# Mutating a nanobody against a fungal HPt domain-containing protein

The target, an HPt domain-containing protein from Fungi incertae sedis: MASDDIVDHSIFDQLLEMDEDDEERSFSRDIVLNYFEQAETTFASMDNSLGAKDLPSLSRLGHFLKGSSAALGLTKVKASCEKIQHYGNLKDEHGSGSISEDEALKRIGALLAQTKEEYREAEDYLKKFYASA

The starting nanobody (both chains are numbered sequentially, with no antibody scheme): EVQLVESGGGLVQTGDSLRLSCAASGSSSEPEAMAWFRQAPGKQRELVARVQRNGKIYYADFAKVRFTISRDTAKQTVYLQMSSLRPEDTAVYYCAVVVGLRIYWGQGTQVTVSS

This is the structural model for those sequences.
């Protein structure tokens, strides 16, 4: 679990199967590069939405990046985005109890910083993976 | 939920041609890529060809000369035109589609090439 916390290879390796015969691994590489672009755009949109106190947009953006991160096996980013989604719906981190708008904005502010760090870790791992091929 | 329906498989003779098709439905967004894979008895599944949204196409070495992949974006359908078929091409052919960075697989269509 500890060494696989960045990327769940039971998910990610399914992508690698799809381009095993491709020396450049262009199929999985393009999927991962597309994810990086989507993630960067999504984080920028989250920053703007947080500044505008736009909780519905933050929830939608969290939901979107959660799905994209899950598809690549990025466990930490997925989990943090799920919490952002819940906070944007005025729920606690488990999606159970209600929280105020002010509390939701506070928690998303702190969590967004953490999520960007988790993303950078995953990005670094995946860039090294494709550079060492 | 994305659904894939393959068709066009069958029993043919060496030298014949076949056209496989795979229609994707149930997605609100255009697929990032569509691909054909095949699995012969007792072998691992292998890529045949892939076409990406930007028009980029890849072929496995065995397919470069004899097979052509194409797509109809209006119908969200991918085709595999197979020419000069050989007994070694006998396999279950699977459609694969990438939507929202997720990979979806069809149930497969059997192609059998008799000598």
């Amino acid at each position: 679990m500890a060494s696989d916390d960045i990327v769940d290879h039971s998910i990610f390796d399914q992508l690698l199967e799809m381009d095993e015969d491709d020396e450049e691994r262009s199929f999985s590489r393009d999927i991962v590069l597309n994810y990086f672009e989507q993630a960067e755009t999504t984080f920028a949109s989250m920053d703007n939405s947080l500044g505008a106190k736009d909780l519905p947009s933050l929830s939608r953006l969290g939901h979107f990046l959660k799905g994209s991160s899950a598809a690549l096996g990025l466990t930490k980013v997925k989990a943090s985005c799920e919490k952002i989604q819940h906070y944007g719906n005025l729920k606690d981190e488990h999606g159970s109890g209600s929280i105020s708008e002010d509390e939701a904005l506070k928690r998303i502010g702190a969590l967004l910083a953490q999520t960007k760090e988790e993303y950078r870790e995953a990005e670094d791992y995946l860039k090294k993976f494709y550079a060492s091929a | 939920e994305v659904q894939l329906v393959e068709s066009g498989g069958g029993l043919v003779q060496t030298g014949d041609s076949l056209r496989l098709s795979c229609a994707a439905s149930g997605s609100s967004s255009e697929p990032e890529a569509m691909a054909w894979f095949r699995q012969a008895p007792g072998k691992q599944r292998e890529l045949v060809a892939r076409v990406q949204r930007n028009g980029k196409i890849y072929y496995a070495d065995f397919a470069k000369v004899r097979f052509t992949i194409s797509r109809d974006t209006a119908k969200q359908t991918v085709y595999l035109q197979m020419s000069s078929l050989r007994p070694e091409d006998t396999a279950v052919y699977y459609c694969a589609v990438v939507v929202g960075l997720r990979i979806y697989w069809g149930q497969g269509t059997q192609v059998t090439v008799s000598s």

All structures and outcomes here were computed with a structural model and have not been checked by experiment.

## Around the target's F27 and L15

The first candidate changed R to W at position 50, in the nanobody's CDR2, where the arginine lay against the target's F27. Predicted binding was weaker. The model could not place the mutant reliably, so no new contacts could be read. A rigid indole may be a poor substitute for a flexible, charged side chain here, and the starting design remained the baseline.

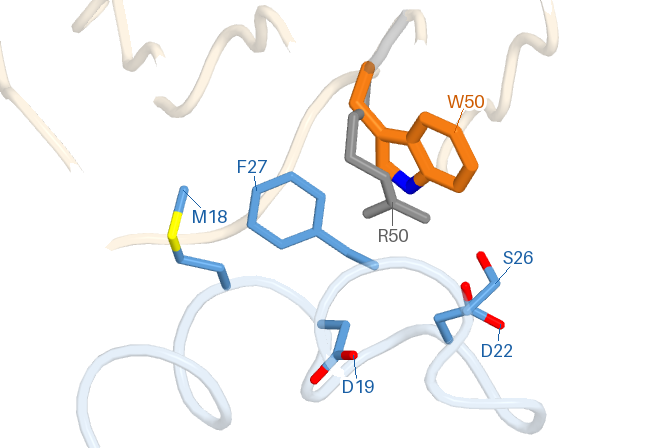
R to W at position 50, overlaid on the baseline's pose near target M18, D19, D22, S26 and F27, with the old side chain gray, the new one orange and target residues blue. Each close-up shows one of several predicted models, with close polar atoms joined by dashes; some don't hold up in repeat predictions, and the text doesn't count them.

Next came I to V at position 103, a CDR3 residue resting on the target's L15. This candidate ranked higher and became the baseline. Valine kept the same contact, so the contacts do not explain the gain, though the shorter side chain may have fitted more easily.

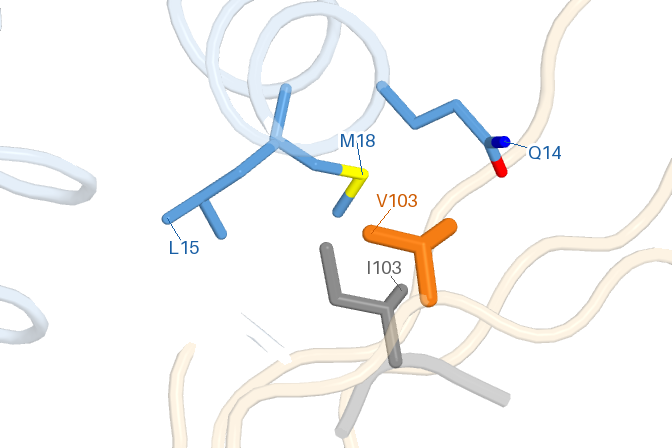
I to V at position 103, with target Q14, L15 and M18.

Position 50 was then changed from R to I. In the new baseline, the arginine hydrogen-bonded to the backbone of target M18 and lay along M18, D19 and F27. The candidate was predicted to bind much more weakly, and its placement was uncertain. Isoleucine has neither arginine's reach nor its hydrogen-bond donors, and both probably mattered beside this acidic stretch of the target.

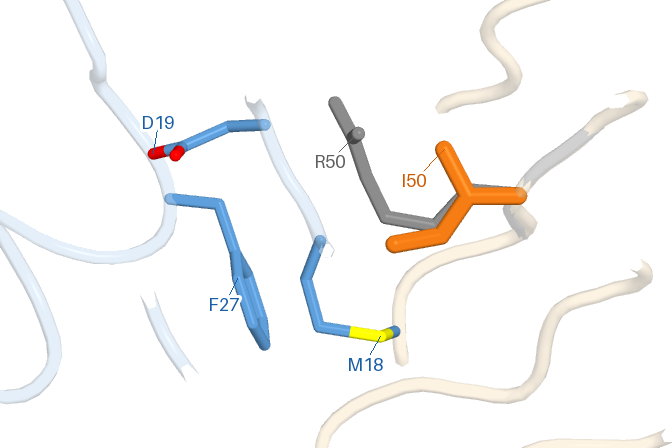
R to I at position 50, overlaid on the baseline's pose near target M18, D19 and F27.

In CDR1, A to G at position 33 removed a methyl group that touched the target's F27. Predicted binding was stronger, and the mutation was kept. The glycine only grazed M18 and F27, but the nanobody's Q52 gained hydrogen bonds to target S26, D30 and the backbone of F27. The extra room probably let the neighboring CDR2 settle closer.

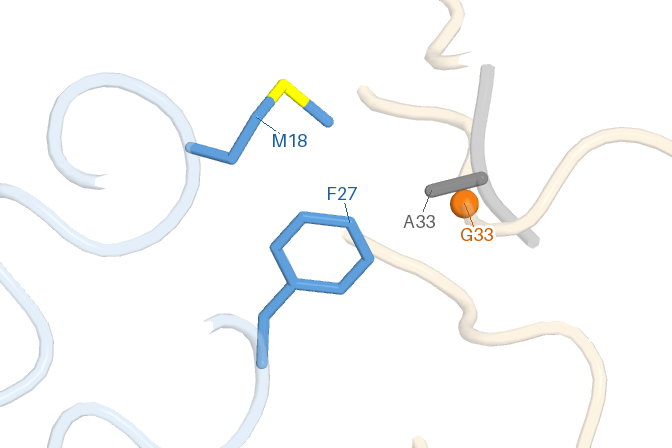
A to G at position 33, with target M18 and F27.

## CDR2 and the target's acidic residues

The nanobody's Y58 hydrogen-bonded to the backbone of target D21 and leaned on D22. With Y to H at position 58, the candidate ranked lower and was set aside. Histidine preserved the hydrogen bond and touched both aspartates, leaving no clear reason for the drop.

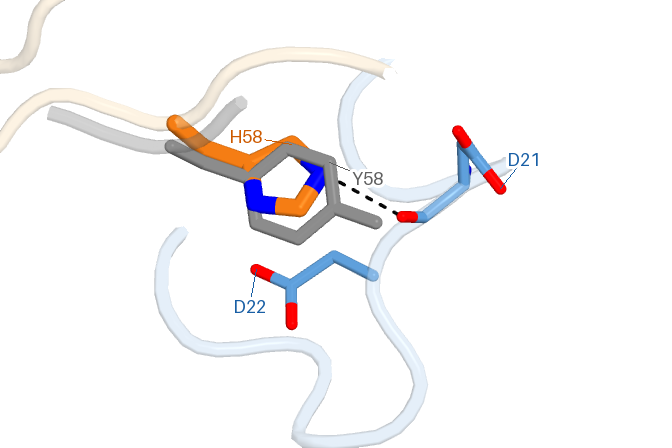
Y to H at position 58, with target D21 and D22.

Q to Y at position 52 replaced the glutamine that sat against target F27 and bonded to its backbone, as well as to S26 and D30. Predicted binding was much weaker. No dependable arrangement of the complex emerged, perhaps because a large ring could not fit where the slender glutamine had been.

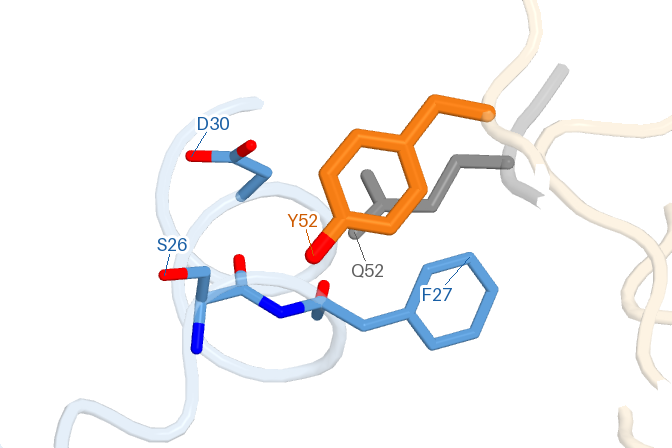
Q to Y at position 52, with target S26, F27 and D30.

Nearby, N to D at position 54 altered a side chain that hydrogen-bonded to the target's D30. This candidate was predicted to bind more weakly than the baseline. The shape hardly changed, but a hydrogen-bond donor had become a negative charge close to D30, making repulsion the likely cause.

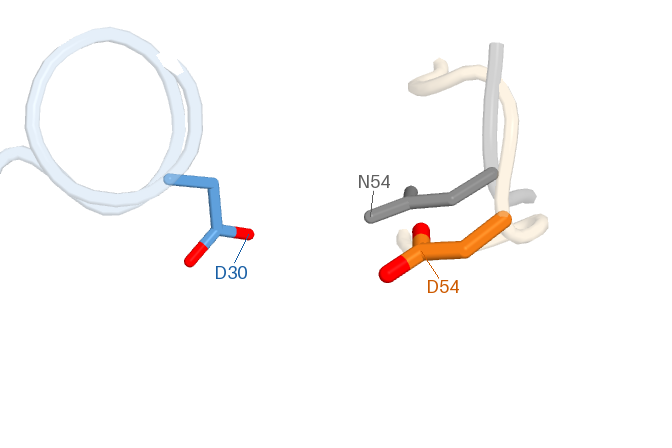
N to D at position 54, with target D30.

## CDR3 and the surface around F27

The next candidate combined Q to E at position 52 with L to F at position 101. Q52 still had its bonds to target S26, F27 and D30, while L101 in CDR3 lay against target I31, A71 and L72. The pair ranked higher, and both mutations entered the baseline.

F101 spread across target I31, N34, Y35, Q38, S68 and L72. E52 stayed against F27 but without glutamine's hydrogen bonds. Elsewhere in the nanobody, K56 gained a bond to target S26 and V98 reached L15, while R50 lost its salt bridge to D22 and its bond to S26, and N54 let go of D30. Broader packing by the ring may have outweighed these polar losses, but this candidate could not separate the two mutations.

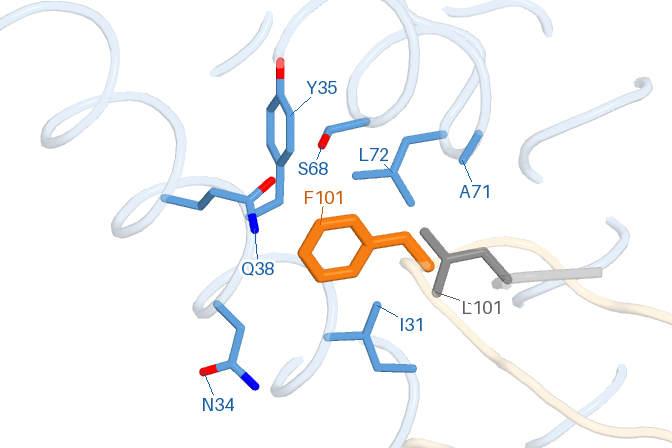
L to F at position 101, with target I31, N34, Y35, Q38, S68, A71 and L72.

R to H at position 50 was then paired with Y to G at position 58. The arginine had bonded to the backbone of target M18 and touched M18, D19 and F27, and the tyrosine had rested on D21. The candidate ranked far below the baseline.

H50 retained only F27, and G58 made no lasting contact. The nanobody's A96 reached M18, but L47 lost its backbone hydrogen bond to target E20, V103 left Q14, and E52 came close to the like-charged D30. Shortening both side chains probably loosened the hold on the target's acidic loop, though the share due to each was unknown.

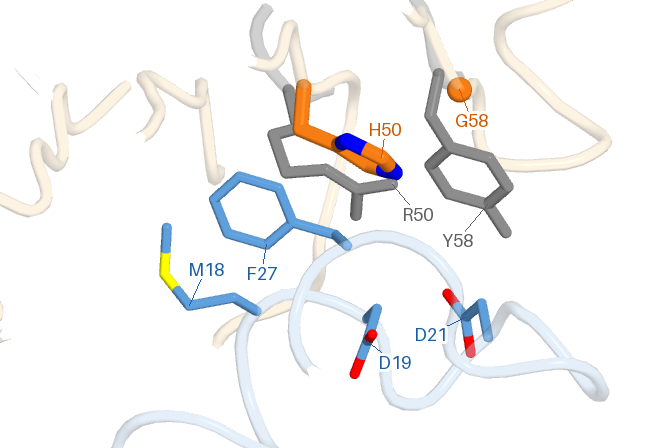
R to H at position 50 and Y to G at position 58, with target M18, D19, D21 and F27.

G to D at position 33 added a side chain where glycine had only brushed the target's F27. Predicted binding became much weaker. D33 pressed on F27, and although the nanobody's A96 and R102 picked up contacts, A35 left target M18 and the bonds from L47 to E20 and from R50 to M18 disappeared. E52 again approached D30. A carboxylate against an aromatic ring, in a spot where glycine had outranked even alanine, probably shifted the whole interface.

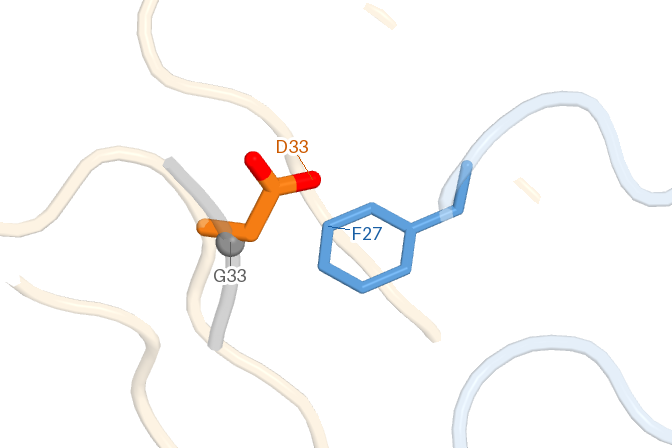
G to D at position 33, with target F27.

Another candidate joined Y to H at position 58 with G to Q at position 100. Y58 lay against the target's D21, and G100 in CDR3 scarcely reached A71. Together they were predicted to bind more tightly, and both were carried forward.

H58 touched D21 and hydrogen-bonded to it, Q100 still only skimmed A71, and the nanobody's K56 lost its bond to target S26. The new bond may have helped, yet histidine alone had ranked lower on an earlier baseline. The difference could have come from Q100, perhaps by restraining the loop, or from the mutations adopted in between.

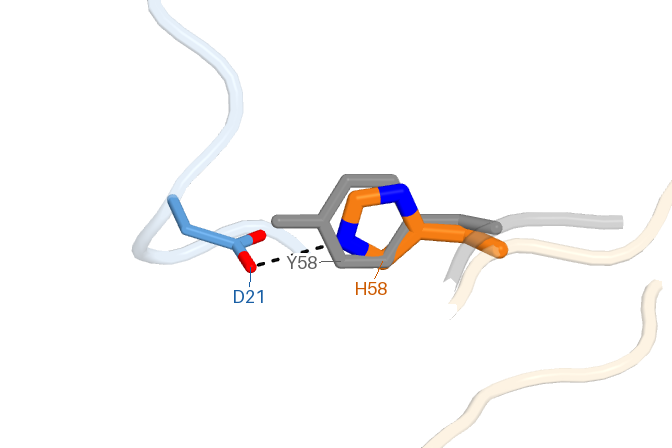
Y to H at position 58, with target D21.

F to L at position 101 restored the original residue in place of the ring that covered target I31, N34, Y35, Q38, S68 and L72. This reversion ranked lower. Leucine held Y35, S68 and L72 but missed the rest, and new contacts from the nanobody's K56 to S26 and V103 to M18 did not compensate. As a single mutation, it showed that the model preferred phenylalanine here, probably for its wider coverage.

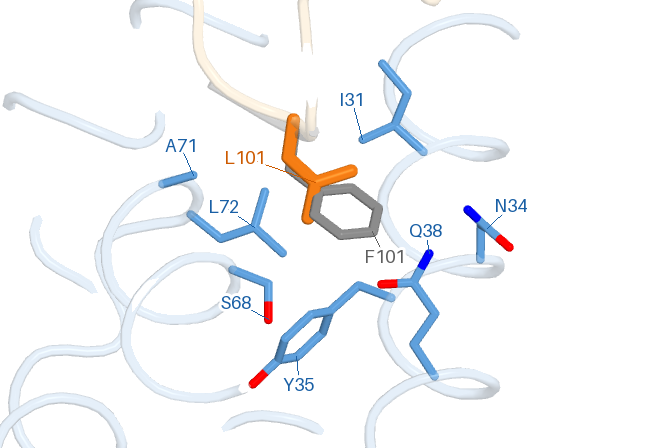
F to L at position 101, with target I31, N34, Y35, Q38, S68, A71 and L72.

G to F at position 33 and E to Y at position 52 came together. Both sites faced the target's F27, which the glycine touched lightly and the glutamate more fully. The candidate was predicted to bind far more weakly.

Both rings met F27, and F33 also touched M18, as did the nanobody's V103 and W105. However, E32 lost target I31, A35 lost M18, and F37 lost E17. The added bulk probably displaced the surrounding contacts, in line with the earlier results for larger residues at each position.

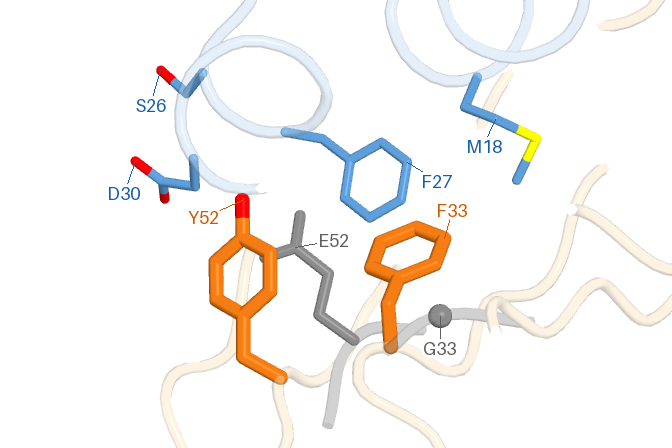
G to F at position 33 and E to Y at position 52, with target M18, S26, F27 and D30.

In CDR3, F to S at position 101 was combined with V to A at position 103. F101 filled the target patch around I31, Y35 and L72, and V103 sat on Q14 and L15. Predicted binding was far weaker than the baseline's.

S101 made only glancing contact with L15, I31, A71 and L72, and A103 kept Q14 but lost L15. The nanobody's E32 moved from target I31 to F27, and L47 no longer leaned on E20. Lost hydrophobic packing was the likely cause, although neither mutation was tested alone.

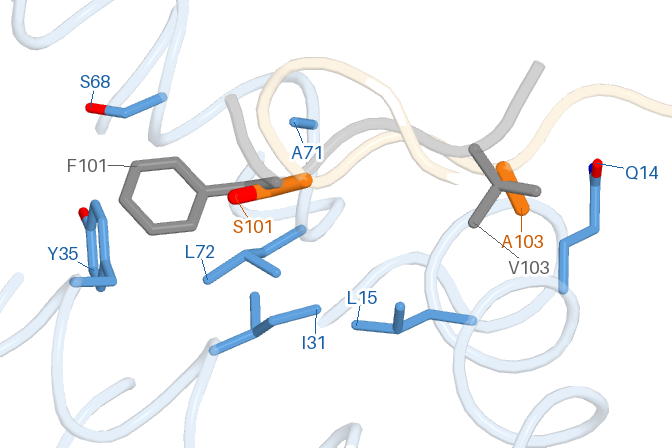
F to S at position 101 and V to A at position 103, with target Q14, L15, I31, Y35, S68, A71 and L72.

## CDR1 positions 29 and 30

E to I at position 30 changed a nanobody residue that had no persistent contact with the target. Predicted binding was essentially unchanged, and the baseline stood. Isoleucine found no partner either, presumably because this position lay outside the interface.

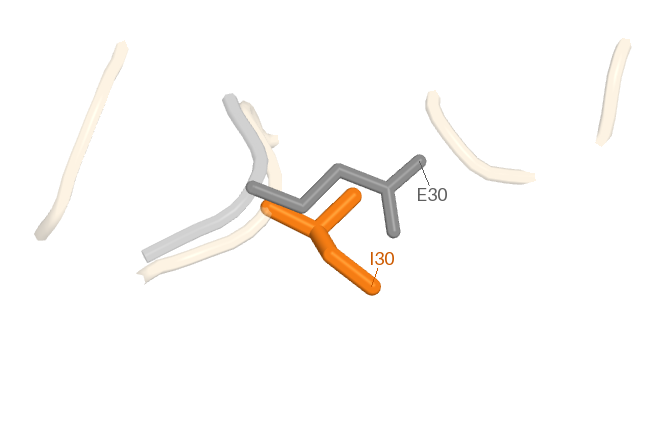
E to I at position 30, with no target residue near enough to show.

The same E to I at position 30 was also combined with S to F at position 29, where the serine likewise stayed clear of the target. The candidate ranked about level with the baseline and was not adopted. Neither new side chain engaged the target, so the added hydrophobic surface apparently had nothing to pack against.

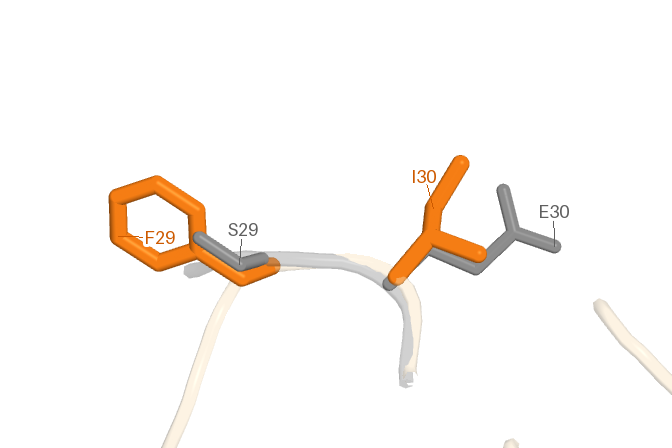
S to F at position 29 and E to I at position 30, with no target residue near enough to show.

## The whole interface

The best design was the baseline reached with H58 and Q100, which also carried G33, E52, F101 and V103. It ranked far above the starting nanobody, and its interface was modelled with confidence.

Its sequence: EVQLVESGGGLVQTGDSLRLSCAASGSSSEPEGMAWFRQAPGKQRELVARVERNGKIHYADFAKVRFTISRDTAKQTVYLQMSSLRPEDTAVYYCAVVVQFRVYWGQGTQVTVSS

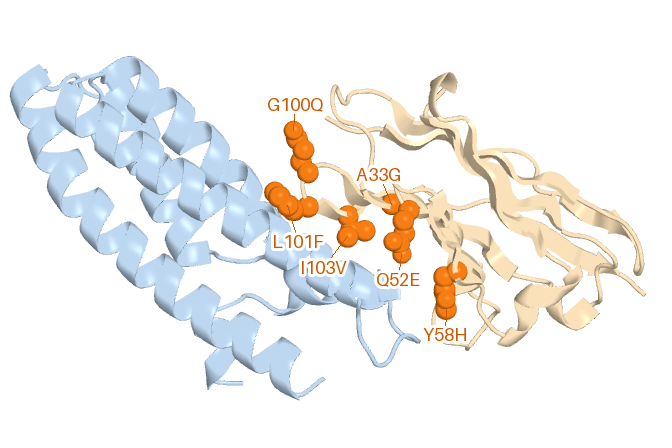
The final complex, with the target pale blue, the nanobody pale orange and the side chains that differ from the start as orange spheres.

For this target, the predictions favored hydrophobic CDR3 residues sized to their sites: phenylalanine at 101 across the target's I31, Y35 and L72, and valine at 103 on Q14 and L15. Around the target's M18 and F27, they favored glycine at 33, a non-aromatic residue such as glutamate or glutamine at 52, and arginine at 50 to reach the M18 backbone. Histidine at 58 bonded to target D21, but was favored only alongside Q100 on a later baseline.

Several unmutated nanobody residues completed the modelled interface. V98 lay on target L15, M18 and F27, A35 and F37 on M18, E32 on I31, and R102 on A71. From the framework, R45 formed a salt bridge with E17, L47 made a backbone hydrogen bond with E20, and W105 bonded to Q14.

The predictions argued against replacing R50, adding bulk at 33 or 52, placing a negative charge at 54 beside the target's D30, or trimming CDR3's hydrophobic contacts down to serine and alanine. Hydrophobic residues at 29 and 30, away from the target, brought no predicted benefit.